# Mutating a helical minibinder against a DUF1127 protein

An arginine stands out from a helix of the target, a DUF1127 domain-containing protein from Aliiroseovarius sediminilitoris. Both helices of the 88-residue starting binder reach it, and the first meets it with acidic side chains. Beside it runs a surface of leucine, methionine and isoleucine, edged with polar residues.

Target sequence: MTARSQGARSDRGFATITAYLMSKSLYELHLVTVRIGSKALAKAHIALKALQMTRMLSTLSKLSDHQLAQIGITRSDIPSYAEKLMKDD

Starting binder: HELERRKKEIYNIMGTIIKIIIEEAGNDIKNVIEAGKKAGSPGAELATKLAILVIIIVSIQTIPKLVKAAKKRIKEVEKEFAEKKKNN

Every structure and every change in binding here comes from computation, not measurement. Each round mutates the template, meaning the best binder so far.

## Round 1: E9N and I21L

In predicted binding, the E9N/I21L variant is impaired. Binder E9 hydrogen-bonds to target Q70, which the shorter asparagine hardly reaches. At binder position 21, leucine leans on target R55 where isoleucine lay against T59. The binder's second helix also gives up packing with target Q52 and R55. Neither mutation can be blamed alone, and the starting design remains the template.

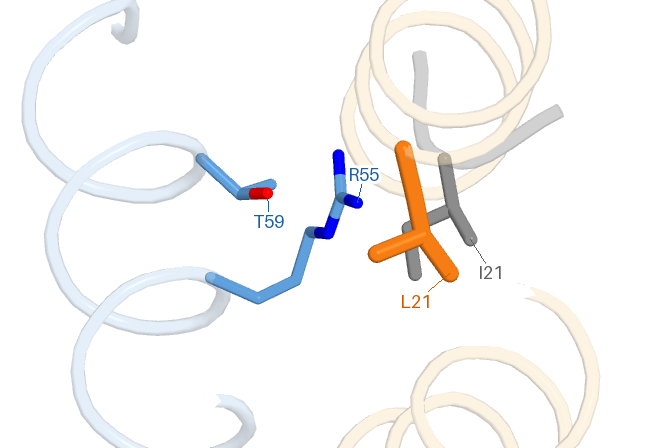
I21L near target R55 and T59, with the old binder laid onto the new pose, the old side chain gray, the new one orange and target residues blue. Each close-up shows one of several predicted models, with close polar atoms joined by dashes; the description keeps to bonds found in a majority of the models.

## Round 2: I13V and A70L

The binder is altered by I13V and A70L, and its modelled grip tightens. Valine keeps the isoleucine's contacts with target Q67, Q70 and I71 and adds L63. Binder A70 has no steady partner, whereas leucine reaches target I71. Fuller burial of this hydrophobic patch plausibly explains the gain. Both mutations enter the template.

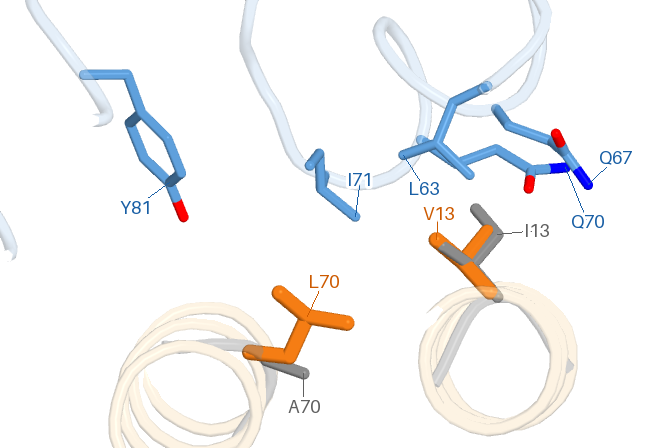
I13V and A70L with target L63, Q67, Q70, I71 and Y81.

## Round 3: I55Q and A69V

With I55Q and A69V, the binder is predicted to rank far below the template. The glutamine turns a glancing contact with target R55 into a hydrogen bond, and valine adds target Y81 to the alanine's contact with L85. However, binder T62, K65 and L66 lose target R55, M86 and M56, respectively. The branched valine may prop the second helix away, though its effect is not isolated. Both mutations are dropped.

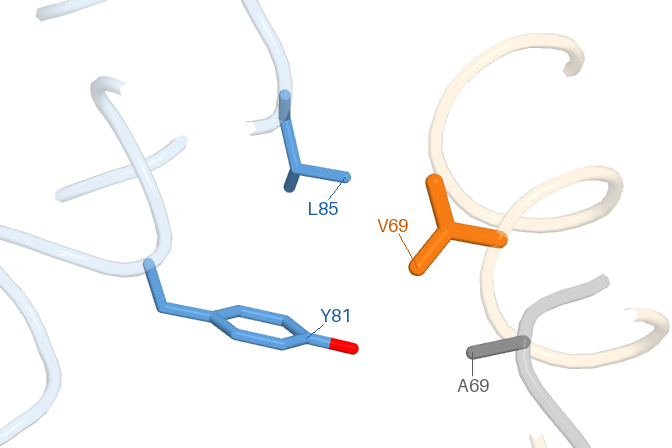
A69V beside target Y81 and L85.

## Round 4: E9N and I57E

Computed binding is improved in the E9N/I57E variant. Binder position 9 rests against target Q70 before and after, and position 57 has no steady partner in either form, so the contacts do not explain the gain. E9N also belongs to the losing pair of round 1, which suggests that its context matters. The template takes both mutations.

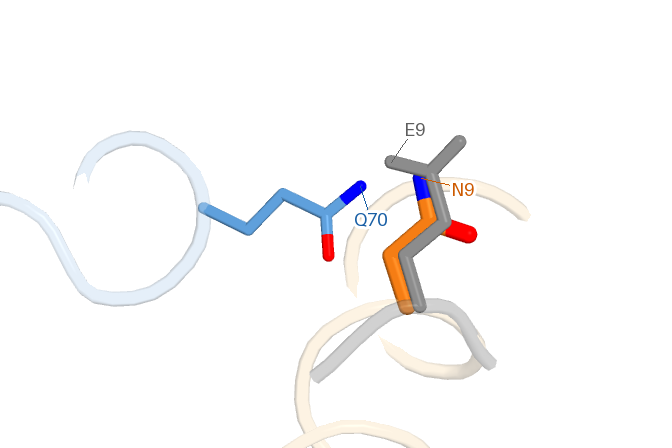
E9N next to target Q70.

## Round 5: E24R and V58L

E24R and V58L alter the binder, and its predicted grip loosens greatly. Binder E24 forms salt bridges with target R55 and K62 and hydrogen bonds with S58 and T59. Arginine replaces this network with a positive charge close to target R55, making repulsion a likely cause. Leucine at binder position 58 keeps target L51 and Q52 and adds L48, but binder T62 loses its packing and binder K65 its salt bridge to target D89. The template stands.

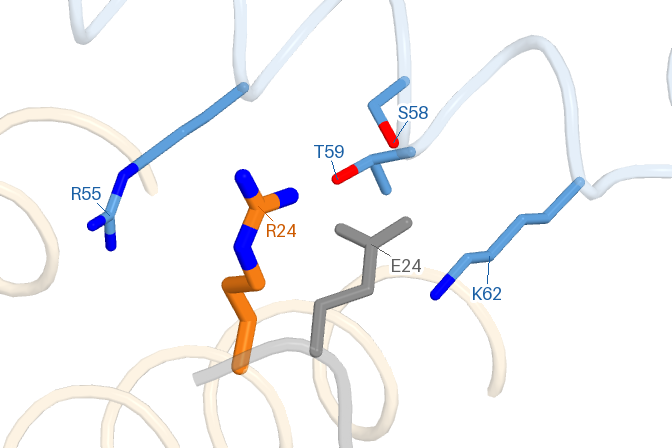
E24R among target R55, S58, T59 and K62.

## Round 6: I21V and Q61F

With I21V and Q61F, the design is expected to rank below the template as a binder. Valine still meets target T59, though with a smaller side chain. Phenylalanine only grazes target Q52, which the glutamine lay against, and the salt bridge from binder K65 to target D89 disappears. In this pose the ring seems to find little to cover. Neither mutation is kept.

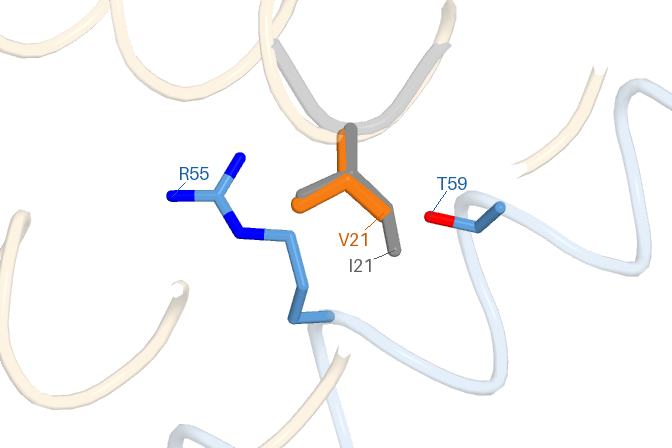
I21V near target R55 and T59.

## Round 7: I20H, A25E, K65Y and A69S

Predicted binding is severely impaired by I20H, A25E, K65Y and A69S. Histidine retains target T59 and K62, and glutamate, like the alanine before it, scarcely reaches target R55. Serine adds a hydrogen bond to target Y81. Tyrosine removes a like charge near target K49 but forfeits the lysine's contact with target M56 and its salt bridge to D89. Binder I17 and E24 also let go of target T59. These losses probably outweigh the new contacts, and the set is discarded.

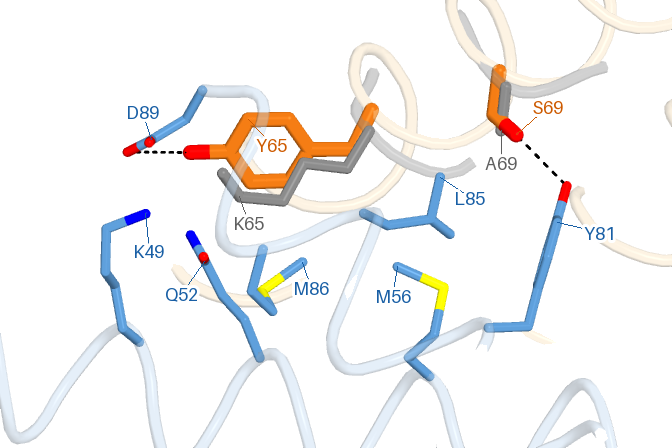
K65Y and A69S with target K49, M56, Y81, L85, M86 and D89, the old binder laid onto the new pose.

## Round 8: H1S, A47L, Q61F and P64V

The binder receives H1S, A47L, Q61F and P64V, and its computed hold tightens. Phenylalanine now lies against target Q52 and M86, where glutamine met only Q52. Binder positions 1, 47 and 64 make no steady target contact before or after. Nearby, binder E57 gains target L48 and a hydrogen bond to Q52.

Proline disrupts helical hydrogen bonding, so its removal may let the ring seat better than in round 6, although no variant separates these effects. All four mutations join the template.

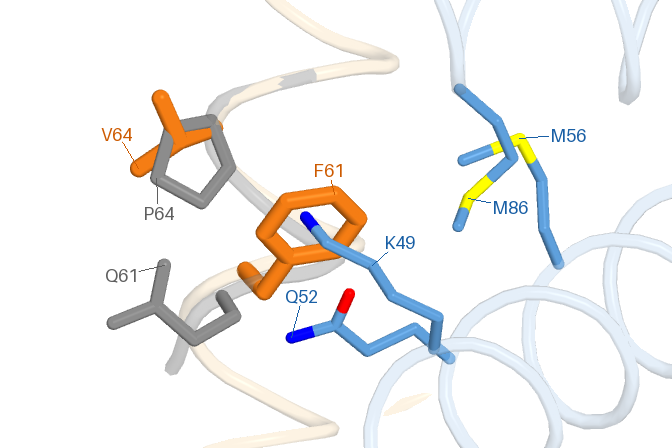
Q61F and P64V with target K49, Q52, M56 and M86.

## Round 9: I21L and E24A

With I21L and E24A, the binder is predicted to rank alongside the template. Alanine gives up the glutamate's salt bridges and hydrogen bonds, while leucine keeps target T59 and adds R55. The new packing may compensate, or the exposed polar network may be worth little more than its interactions with water. Against round 5, this suggests that removing the charge costs less than reversing it. The template is retained.

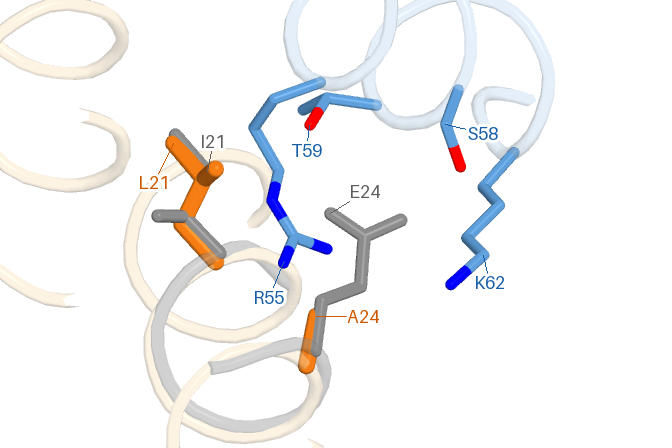
E24A and I21L facing target R55, S58, T59 and K62.

## Round 10: E57L and F61L

In modelled binding, the E57L/F61L variant is essentially unchanged. Binder position 57 keeps target L48 but loses its hydrogen bond to Q52. Binder position 61 keeps target Q52 but releases M86. Meanwhile binder K65 settles against target L85 and M86, perhaps making up for the missing ring. Neither mutation is adopted.

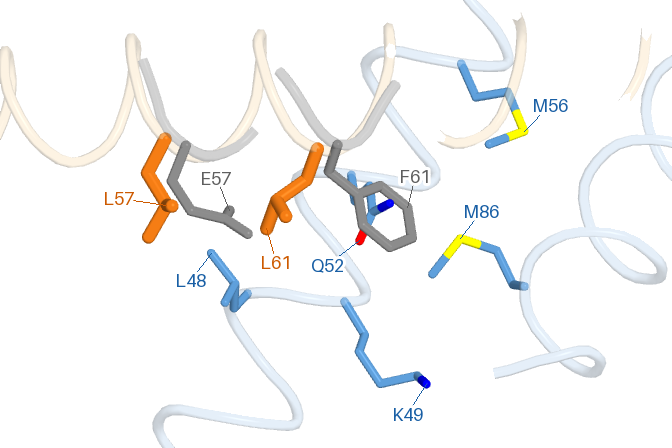
F61L and E57L with target L48, K49, Q52, M56 and M86.

## Round 11: N9H and V58P

The binder is altered by N9H and V58P, and its expected grip stays about as it was. Histidine meets target Q70 as asparagine does. Proline preserves the valine's contacts with target L51 and Q52 but not R55, which gains a hydrogen bond from binder S59. That exchange may explain why a residue usually awkward in helices is tolerated. The template does not change.

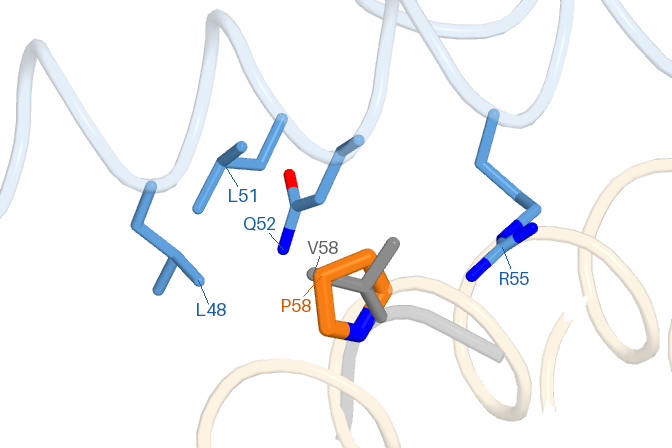
V58P beside target L48, L51, Q52 and R55.

## Round 12: F61D and L66V

With F61D and L66V, the binder falls far below the template in the predictions. Aspartate hydrogen-bonds to target Q52 but loses the ring's contact with M86. Valine falls short of target L60, the leucine's partner, and only brushes L85. Since leucine at binder position 61 is tolerated in round 10, the likelier causes are the new charge, the shortened side chain at 66, or both. The pair is rejected.

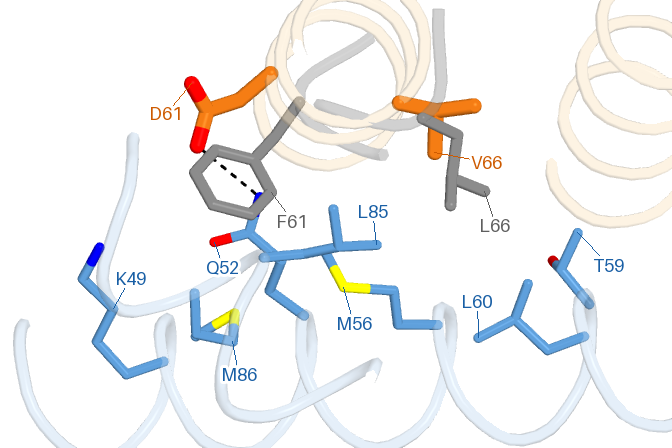
F61D and L66V with target Q52, M56, L60, L85 and M86.

## Round 13: A25D and D28E

Predicted binding is about the same for the A25D/D28E variant. Aspartate forms a salt bridge to target R55 where alanine hardly made contact, and glutamate preserves the bridge from binder position 28. Binder E24, however, loses its hydrogen bond to target T59 and its packing against K62. More acid seems to offer little to an arginine that is already paired. The template stays.

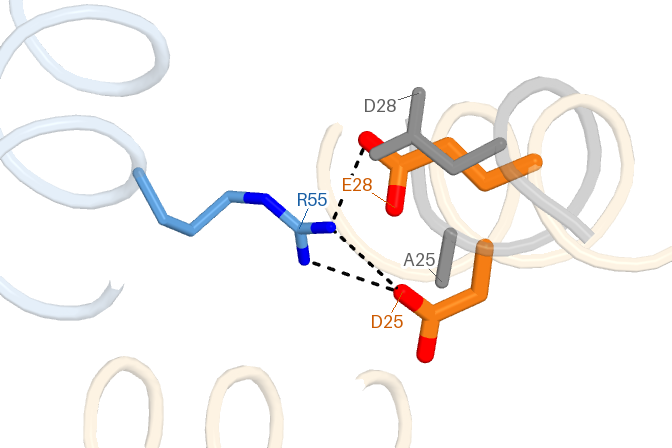
D28E and A25D around target R55.

## Round 14: V13M, I20Y, K65I and L66I

V13M, I20Y, K65I and L66I go into the binder, and its modelled grip loosens sharply. Methionine keeps the valine's partners, while tyrosine holds target K62 but loses T59. Isoleucine at binder position 65 still meets target M56 but cannot replace the lysine's salt bridge to D89 or its hydrogen bonds to the backbone of L85 and D88. Binder position 66 shifts from target L60 to M56 and T59. Any of these losses could contribute, and nothing carries forward.

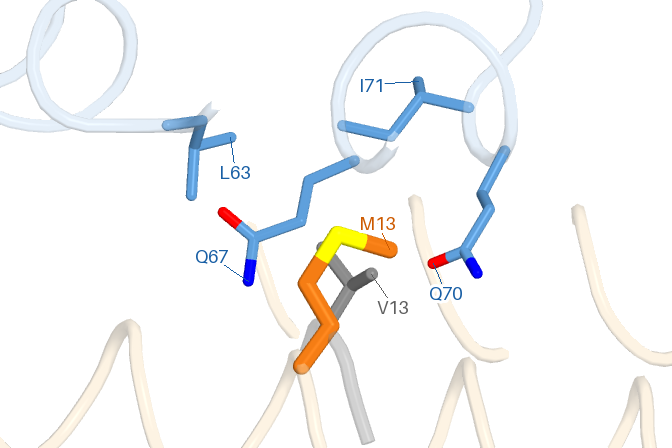
V13M among target L63, Q67, Q70 and I71.

## Round 15: N9M, I17S, I20V and I21F

With N9M, I17S, I20V and I21F, the binder is expected to rank far below the template. Methionine keeps target Q70, and valine keeps target T59 and K62. Serine all but loses the isoleucine's contact with target L63, and phenylalanine merely skims target R55 and T59. A small polar residue and a bulky ring probably spoil the fit of the first helix's hydrophobic face. The template is kept.

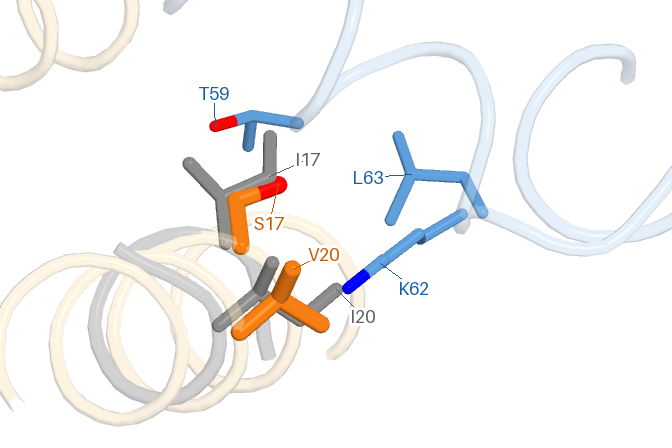
I20V and I17S with target T59, K62 and L63.

## Round 16: Y11K and V13I

In computed binding, the Y11K/V13I variant is effectively unchanged. Binder position 11 has no steady target contact either way. Isoleucine retains target Q67, Q70 and I71 but loses L63, while binder R73 gains a hydrogen bond to the backbone of target I71. This neutral reversal hints that A70L supplies more of the gain in round 2. Neither mutation is taken up.

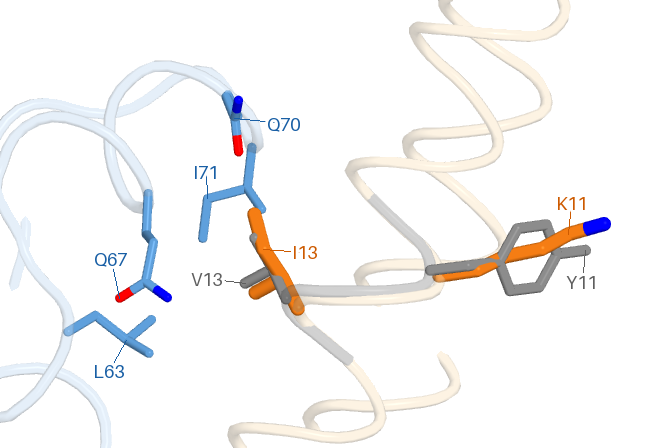
V13I and Y11K with target L63, Q67, Q70 and I71.

## What this target wants from a binder

The best design is the template from round 8: SELERRKKNIYNVMGTIIKIIIEEAGNDIKNVIEAGKKAGSPGAELLTKLAILVIIEVSIFTIVKLVKALKKRIKEVEKEFAEKKKNN

It carries H1S, E9N, I13V, A47L, I57E, Q61F, P64V and A70L. It is predicted to bind far better than the starting design, with a confidently modelled interface.

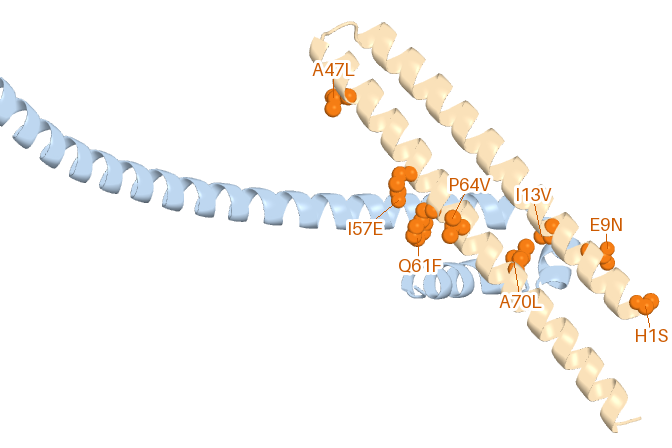
The final complex, with the target pale blue, the binder pale orange and side chains that differ from the start as orange spheres.

On the binder's first helix, the predictions favor medium-sized aliphatic side chains at 13, 17, 20 and 21, covering target T59, L63 and I71. Acids at binder positions 24 and 28 complement target R55, although alanine at 24 is tolerated alongside I21L and extra acid brings no clear gain.

On the second helix, they favor leucines at 66 and 70 to reach target L60 and I71, and alanine at 69 against target L85. Binder position 61 suits phenylalanine or leucine beside target Q52, at least with the proline at 64 replaced. Binder K65 offers both a hydrocarbon stem for target M56 and a charged tip for target D89.

The predictions argue against a positive charge at binder position 24, an acid at 61, branching close to the backbone at 66, replacement of K65 or A69, and serine at 17 or rings at 20 and 21. Each warning comes from mutations made in combination, so each remains an inference.